Target, bacterial Gp41: MLARILRKLDSLREVPRPAGCKKLKGYKDLWRVRVGDWRVVYIIDDSSKLVSITRVAHRREVYE

Starting antibody Fv, with heavy and light chains each numbered sequentially: VH: EVQLVESGGGLVQPGGSLRLSCAASGFTFNGYYDHWVRQAPGKGLEWVAYINTYYGIISYADSVKGRFTISADTSKNTAYLQMNSLRAEDTAVYYCARTPLVLPPGKEDLYWGQGTLVTVSS VL: DIQMTQSPSSLSASVGDRVTITCRASQSVYNDLAWYQQKPGKAPKLLIYSASSLQSGVPSRFSGSRSGTDFTLTISSLQPEDFATYYCQQDLLASWTFGQGTKVEIK

Modelled complex:
């Protein structure tokens, strides 16, 4: 599972809005994606083309 | 046993520089966040910076941007805070804290050091 | 930036009292809120994570709850070792934000 999560984090740098991503309400640039039972929460800065990972958490955490 | 130990605090004049270290031992996870959090005498906690050691992603509080630099040497399991252009208001106990990149289900693994005092005074 | 507004700034209480401390986030942080206890000269100690989950080794008299952007730490029956300063913290963003703290003192 860790290796799959890390591969997903690497891929976000190239494709920051992959299939299955979701923008979190109340934030301009805050997104999440799923990797199995895990959620990756991240920020996209399109002007600088940077992706900043803020949290990797188990899916019991609700991100809507 | 998991342990974080800060070092490098001391007395420094305004405009001076100081480098703090956070030496970690007993950790087994591959990726983590190292944070610096400071507390001025009699005041609350203030987040200063983090580094994500797997991707090298860094962020700073506005109060320290351009003056402080966070870094890590993963081979030594050590994080650093280079503090330049120090001001009296930077006087604080500086804590390091570590969280894993990927948290175990149903548990928060957050670790704190015991702090190192930085005093900026003439 | 997410601001965490904590109240009260201090309170006096007796052993056995029920103590309630509140924390308001300036915008939704979901359940990504932690509560810490800090005693003089010590590092902060995590009590509650994810708004309501009790950290291992923390007495069950501590509990946390959420209603929207309002969060509450409750100590059901205050003990002598609970006189300390308490902080809330959002960790939705890795750029953490803390409340100003609540000092709980002997009456």
């Amino acid at each position: 599972m860790l290796a799959r999560i890390l591969r997903k984090l690497d891929s976000l740098r190239e494709v920051p809005r992959p299939a299955g991503c979701k923008k979190l309400k109340g934030y301009k640039d805050l997104w999440r994606v799923r990797v199995g039972d895990w959620r990756v929460v991240y920020i996209i800065d399109d002007s600088s083309k940077l992706v900043s990972i803020t949290r990797v958490a188990h899916r019991r955490e609700v991100y809507e | 046993e998991v342990q974080l130990v800060e070092s490098g605090g001391g007395l420094v004049q305004p405009g001076g520089s100081l480098r703090l270290s956070c030496a970690a031992s007993g950790f087994t996870f591959n990726g983590y966040y190292d944070h610096w959090v400071r507390q001025a005498p009699g005041k609350g906690l203030e987040w200063v910076a983090y580094i994500n050691t797997y991707y090298g992603i860094i962020s700073y509080a506005d109060s320290v941007k351009g003056r402080f630099t966070i870094s890590a040497d993963t081979s030594k399991n050590t994080a650093y805070l280079q503090m330049n252009s120090l001001r009296a208001e930077d006087t604080a106990v500086y804590y390091c804290a570590r969280t894993p990149l990927v948290l175990p289900p149903g548990k928060e693994d957050l670790y704190w050091g015991q702090g190192t005092l930085v005093t900026v005074s003439s | 930036d997410i601001q965490m507004t904590q109240s009260p700034s201090s309170l006096s209480a007796s052993v056995g009292d029920r103590v309630t401390i509140t924390c308001r986030a300036s915008q939704s942080v979901y359940n990504d809120l932690a509560w810490y206890q800090q005693k003089p000269g010590k590092a902060p100690k995590l009590l509650i994570y994810s708004a309501s989950s009790l950290q291992s080794g923390v007495p069950s008299r501590f509990s946390g709850s959420r209603s929207g952007t309002d969060f509450t730490l409750t100590i059901s029956s205050l003990q002598p070792e609970d006189f300390a300063t308490y902080y809330c913290q959002q960790d939705l963003l890795a750029s953490w934000t803390f409340g100003q703290g609540t000092k709980v003192e002997i009456k």

All structures and outcomes here were predicted by computer, and none was tested experimentally.

## Mutant 1

The substitutions were heavy Leu103→Gly + light Tyr30→Lys + light Ser50→Asn. Leu103 had grazed target Trp38, Arg55 and Val56. Tyr30 had rested against target Leu24, Tyr63 and Glu64 and hydrogen-bonded to the Lys25 backbone, while Ser50 bonded to target Glu61.

The mutant was expected to be a far weaker binder than the starting design. It could not be placed reliably, though losing the well-connected aromatic ring was a plausible cause.

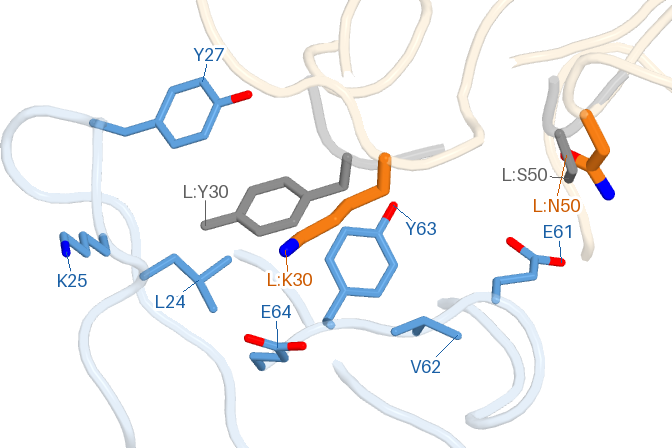
Light Tyr30→Lys + light Ser50→Asn near target Leu24, Glu61 and Tyr63, with old side chains gray, new ones orange and target residues blue. Dashes in these pictures mark polar contacts in a single prediction; the text goes by what most predictions agree on, which may be fewer bonds.

## Mutant 2

Heavy Ile57→Thr + light Leu93→Ser replaced side chains lying against target Ser52 and Leu30, respectively.

A much weaker binder was predicted, with no trustworthy binding geometry. Both replacements were smaller and more polar, which may have thinned the hydrophobic contact.

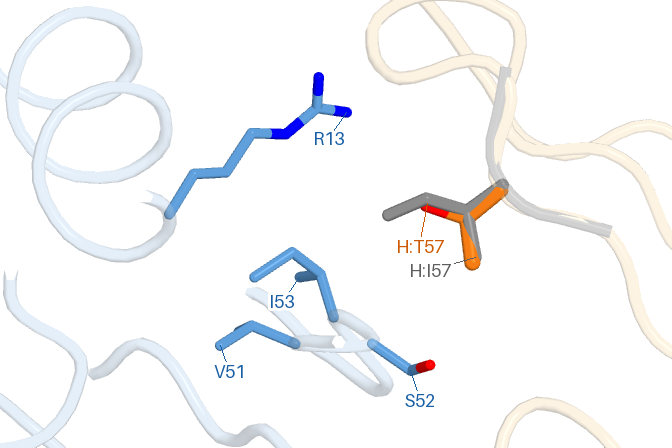
Heavy Ile57→Thr, overlaid on the earlier pose, near target Val51, Ser52 and Ile53.

## Mutant 3

This mutant combined heavy Tyr55→Asn + heavy Ile57→Lys + light Leu93→Met. Tyr55 had covered target Leu9, Asp10 and Arg13, bonding to the Asp10 backbone. Ile57 and Leu93 had met target Ser52 and Leu30.

Expected binding was far weaker, and the pose was uncertain. Polar replacements in CDR-H2 perhaps suited the partly hydrophobic surface poorly.

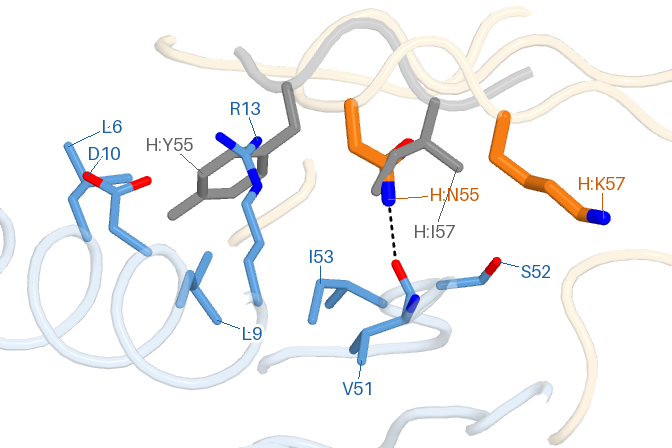
Heavy Tyr55→Asn + heavy Ile57→Lys near target Leu9, Asp10, Arg13 and Ser52.

## Mutant 4

Next came heavy Gly31→Leu + heavy Tyr55→Leu + heavy Val102→Ile. Gly31 had made no steady contact, Tyr55 had lain along the target helix at Leu9, Asp10 and Arg13, and Val102 had touched target Leu2, Ile5, Trp38 and Val56.

The mutant was expected to be a stronger binder and became the running best. Leu31 brushed target Leu6, Leu55 reached target Leu9 and Ile53 and bonded through its backbone to Arg13, and Ile102 retained target Trp38 and Val56. Heavy Leu101 gained a backbone bond to target Val56. Aliphatic side chains probably fitted this greasy face well, but their contributions were inseparable.

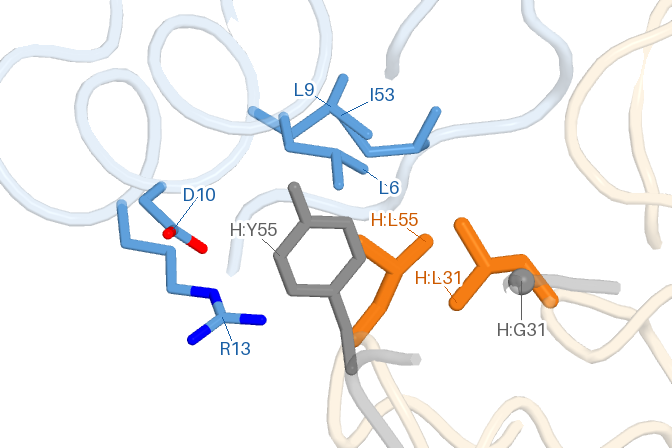
Heavy Tyr55→Leu + heavy Gly31→Leu near target Leu6, Leu9, Arg13 and Ile53.

## Mutant 5

In heavy Tyr33→Asn + light Asp32→Tyr, the old tyrosine had hydrogen-bonded to the target Ile53 backbone. The aspartate had formed a salt bridge with target Arg55 and a hydrogen bond with Tyr63, while sitting near the like-charged Glu61.

Predicted binding weakened. Asn33 made no steady contact, and Tyr32 merely leaned on target Arg55. The lost polar bonds likely outweighed any relief of repulsion.

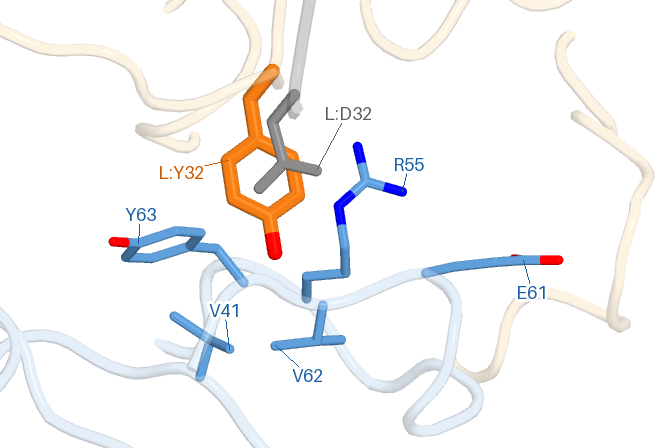
Light Asp32→Tyr near target Arg55, Glu61 and Tyr63.

## Mutant 6

Heavy Leu101→Asp + light Asp91→Tyr altered both CDR3 loops. Leu101 had lain against target Val56, bonded backbone to backbone, and Asp91 had held target Arg55 by a salt bridge and a backbone bond.

This was expected to be a far weaker binder, and no dependable pose emerged. Placing charge on a hydrophobic patch and removing an ion pair could each have hurt.

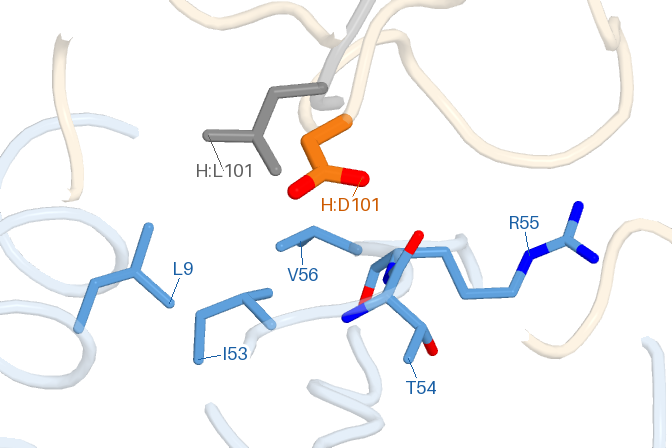
Heavy Leu101→Asp, overlaid on the earlier pose, near target Leu9, Ile53 and Val56.

## Mutant 7

The pair was heavy Leu103→Ile + light Asn31→Asp. Leu103 had shared a backbone bond with target Val56, and Asn31 had contacted target Glu61.

Expected binding was about the same, so neither substitution was kept. Ile103 preserved the backbone bond, Asp31 met target Val62, and light Asp32 gained a salt bridge to target Arg60. Light Tyr30 traded target Tyr63 for Val62, and the changes apparently balanced out.

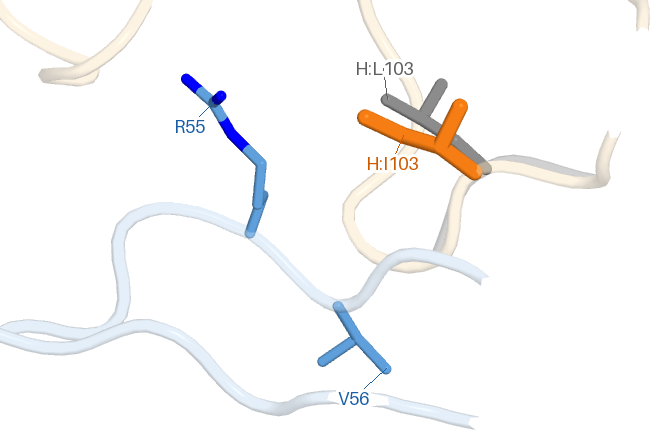
Heavy Leu103→Ile beside target Arg55 and Val56.

## Mutant 8

Heavy Leu103→Pro + light Ser28→Thr replaced the leucine bonded to target Val56 and a serine without steady contacts.

A stronger binder was predicted, and it became the running best. Pro103 only skimmed target Trp38 and Val56, and Thr28 skimmed target Lys25 and Gly26. The backbone bonds to Val56 disappeared, but heavy Ile102 now also reached target Leu2, Ile5 and Leu6. Proline may have shaped CDR-H3 to seat Ile102 better, although it was not tested alone.

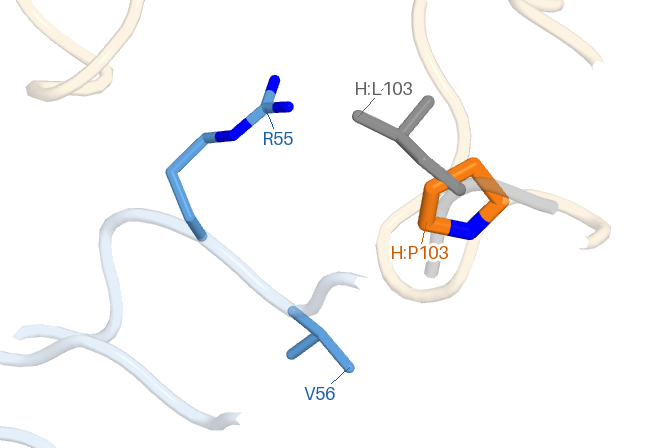
Heavy Leu103→Pro beside target Arg55 and Val56.

## Mutant 9

Heavy Glu108→Tyr + light Asn31→Asp changed residues that had only lightly touched target Arg55 and Glu61, respectively.

This mutant was expected to be a stronger binder and took over as the running best. Tyr108 had no steady contact. Asp31 met target Val62, and light Asp32 again bridged to target Arg60. That pairing may have helped, but it had brought no net gain in mutant 7, so the contacts did not fully explain the improvement.

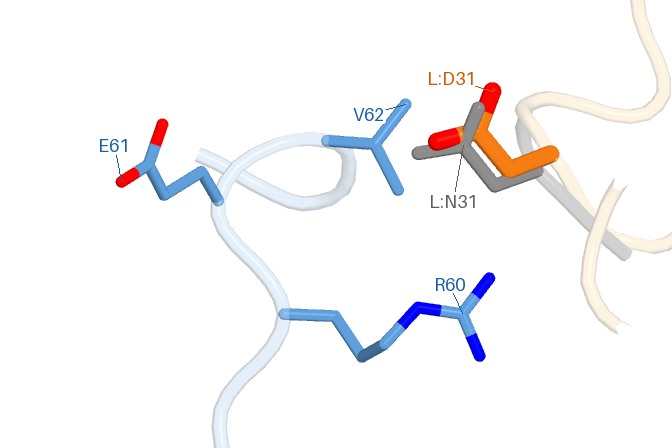
Light Asn31→Asp near target Arg60, Glu61 and Val62.

## Mutant 10

The substitutions were heavy Tyr33→Trp + heavy Ile57→Ser + light Thr28→Ser. Tyr33 had bonded to the target Ile53 backbone, Ile57 had grazed target Val51, Ser52 and Ile53, and Thr28 had touched target Lys25.

The prediction was a weaker binder. Trp33 lay against target Ile53 and Thr54 without the hydrogen bond, Ser57 lost steady contact, and Ser28 bonded through its backbone to target Tyr27. Added bulk seemingly failed to replace the tyrosine hydroxyl.

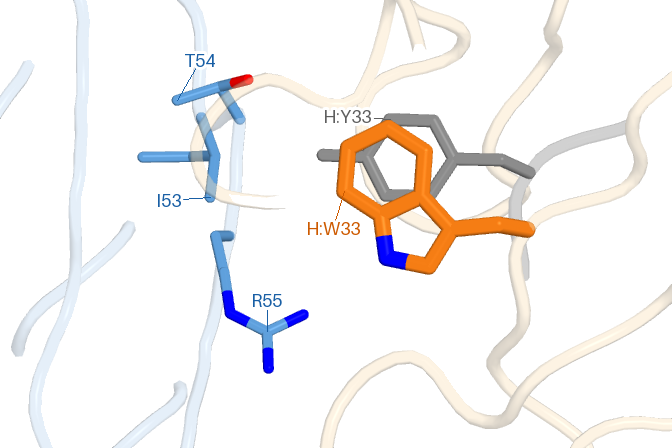
Heavy Tyr33→Trp near target Ile53, Thr54 and Arg55.

## Mutant 11

Heavy Tyr33→Trp + heavy Ile57→Ser changed the same residues facing the target strand at Val51 to Ile53, leaving light Thr28 intact.

It too was expected to be a weaker binder. Trp33 again lacked the bond to target Ile53, and Ser57 made only glancing contact. The heavy pair therefore sufficed for a predicted loss.

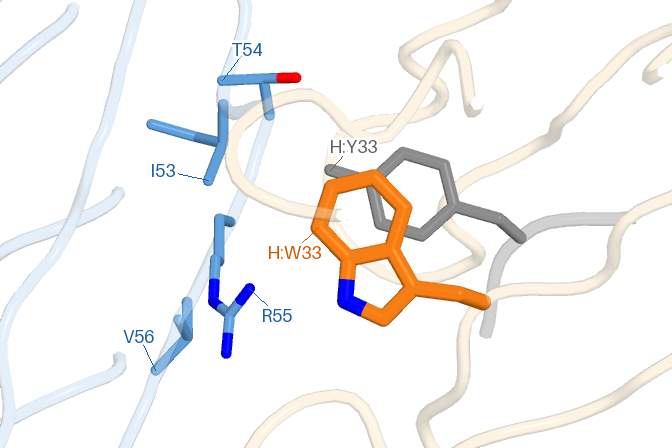
Heavy Tyr33→Trp beside target Ile53 to Val56.

## Mutant 12

Light Leu92→Val + light Leu93→Met altered CDR-L3. Leu92 had touched target Leu30 and bonded through its backbone to Thr54, while Leu93 rested on target Tyr27.

Expected binding fell sharply. Val92 met target Tyr27 instead of its former partners, and Met93 touched target Tyr27 and Ile43. Light Asp32 lost its bridge to target Arg60, suggesting that the leucines helped position the light chain.

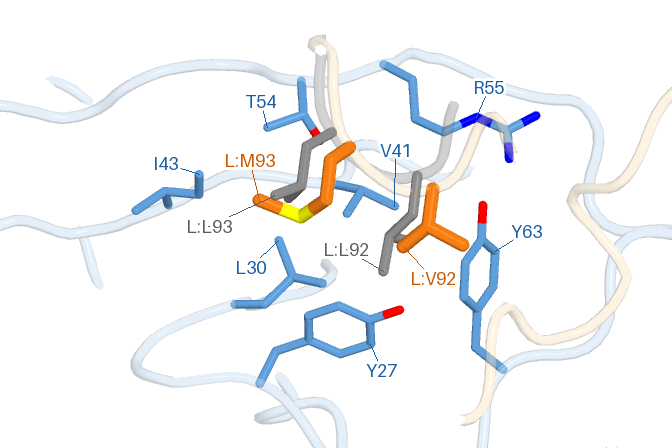
Light Leu92→Val + light Leu93→Met near target Tyr27, Leu30, Ile43 and Thr54.

## Mutant 13

This mutant carried heavy Leu31→Ile + heavy Tyr33→Arg + heavy Leu101→Glu. The old residues had engaged target Leu6, the Ile53 backbone and Leu9, respectively.

It was expected to be a far weaker binder. Ile31 kept target Leu6, Arg33 bonded to the target Thr54 backbone, and Glu101 only brushed target Ile53 and Val56. Charges beside this hydrophobic surface were probably costly to shield from water.

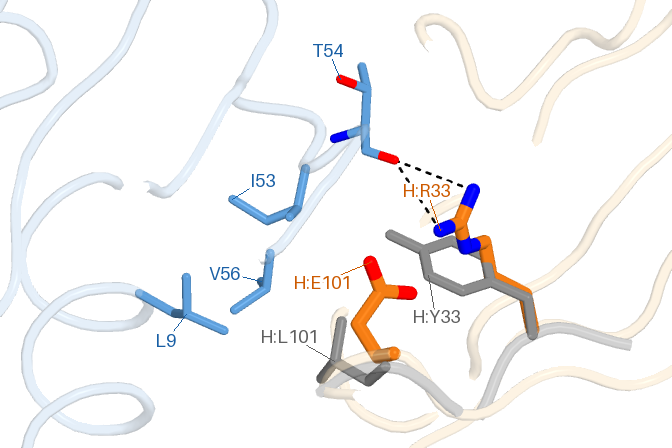
Heavy Tyr33→Arg + heavy Leu101→Glu near target Leu9, Ile53, Thr54 and Val56.

## Mutant 14

Heavy Tyr33→Arg + heavy Tyr54→Gly + heavy Leu101→Ile replaced the respective partners of target Ile53, Leu6 and Leu9.

Binding was predicted to be much weaker. Arg33 bonded to the target Ile53 and Thr54 backbones, but Gly54 had no steady contact and Ile101 just grazed target Ile53 and Val56. Heavy Leu31 also lost target Leu6. Extra hydrogen bonds apparently could not offset uncovering the helix.

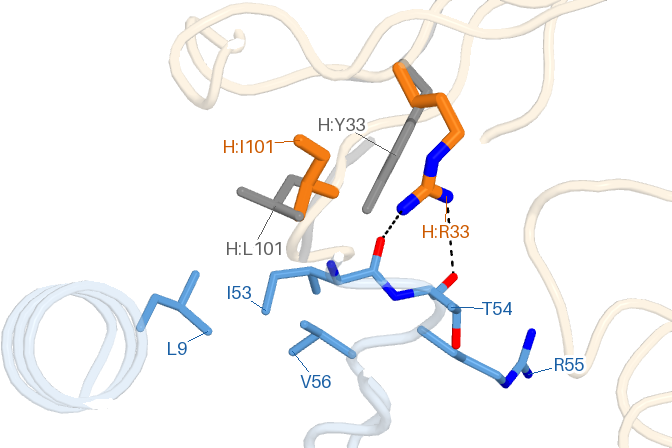
Heavy Tyr33→Arg + heavy Leu101→Ile near target Leu9, Ile53 and Thr54.

## Mutant 15

Next was heavy Leu31→Gln + heavy Tyr33→His + light Tyr30→Pro. Leu31 had touched target Leu6, and Tyr33 had bonded to target Ile53. Tyr30 had spanned target Leu24, Val62 and Tyr63 and bonded to the Lys25 backbone.

A far weaker binder was expected, with no credible placement. Disturbing anchors on both chains could have been responsible.

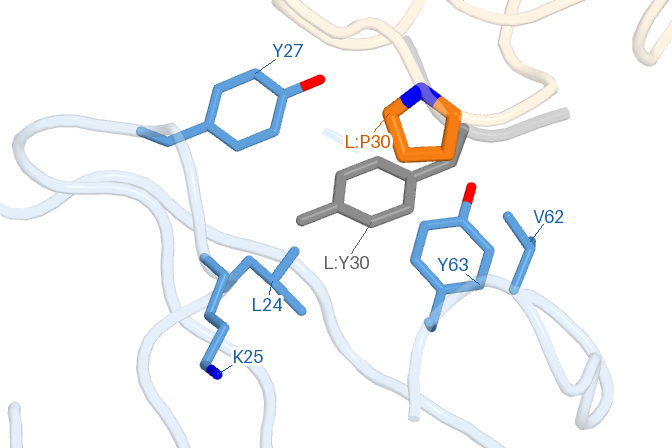
Light Tyr30→Pro near target Leu24, Lys25, Val62 and Tyr63.

## Mutant 16

Heavy Leu101→Asn + light Asp31→Gln + light Asp91→Trp replaced residues touching target Leu9, Val62 and Arg55, respectively.

Predicted binding dropped steeply. Asn101 made a backbone bond to target Val56, Gln31 met target Glu61, and Trp91 lay against target Arg55 without a salt bridge. As in mutant 6, losing the leucine and the Asp91 charge together probably mattered.

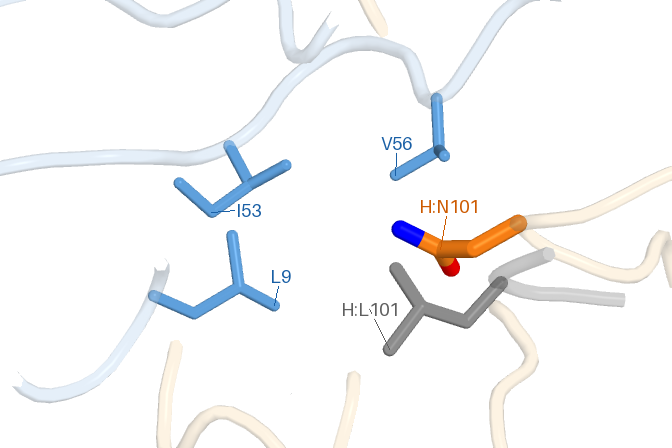
Heavy Leu101→Asn near target Leu9, Ile53 and Val56.

## Mutant 17

The substitutions were heavy Leu55→Gln + light Asp32→Gly. Leu55 had contacted target Leu9, Ile53 and Arg13, while Asp32 bridged to target Arg55 and Arg60 and bonded to Tyr63.

The mutant was expected to be a weaker binder. Gln55 bonded to the target Val51 backbone, and Gly32 scarcely reached target Arg55. The new bond likely fell short of replacing the hydrophobic contact and salt bridges.

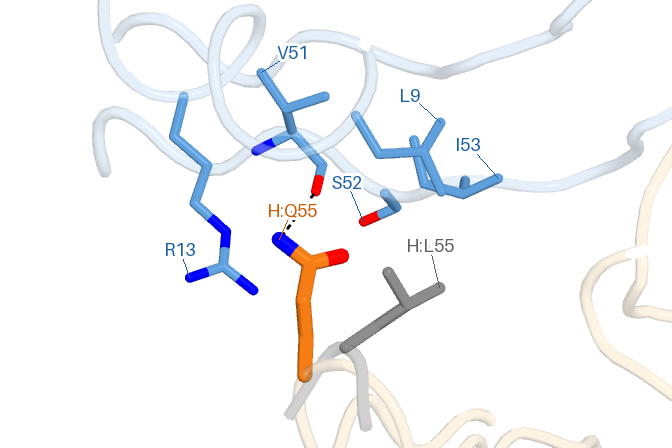
Heavy Leu55→Gln near target Leu9, Val51 and Ile53.

## Overall best

Mutant 9, which also carried the substitutions of mutants 4 and 8, was expected to be a far stronger binder than the starting design, with a confidently modelled interface.

Its sequence: VH: EVQLVESGGGLVQPGGSLRLSCAASGFTFNLYYDHWVRQAPGKGLEWVAYINTYLGIISYADSVKGRFTISADTSKNTAYLQMNSLRAEDTAVYYCARTPLIPPPGKYDLYWGQGTLVTVSS VL: DIQMTQSPSSLSASVGDRVTITCRASQTVYDDLAWYQQKPGKAPKLLIYSASSLQSGVPSRFSGSRSGTDFTLTISSLQPEDFATYYCQQDLLASWTFGQGTKVEIK

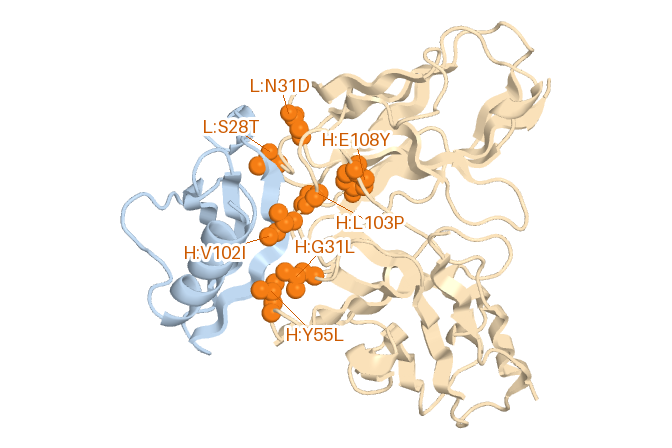
The final complex, with the target pale blue, the binder pale orange and side chains differing from the start as orange spheres.

## What the predictions favored

On the heavy chain, the predictions favored hydrophobic side chains: Leu31 and Tyr54 against target Leu6, Leu55 and Leu101 against target Leu9, and Ile102 between target Leu2, Ile5, Leu6, Trp38 and Val56. The best CDR-H3 had Pro103, with Pro105 against target Trp38 and His58. Heavy Tyr33 supplied a hydrogen bond to the target Ile53 backbone, and every mutant replacing it fared worse.

On the light chain, they favored acidic Asp32 and Asp91 facing target Arg55, with Asp32 also reaching target Arg60. They favored aromatic Tyr30 across target Leu24, Val62 and Tyr63, and Leu92 and Leu93 against target Leu30 and Tyr27.

Because substitutions always came in groups, these preferences remained inferences. The changes to avoid were polar or charged residues at heavy 55, 57 and 101, removal of the aspartates facing target Arg55, and replacement of the anchoring tyrosines or the CDR-L3 leucines.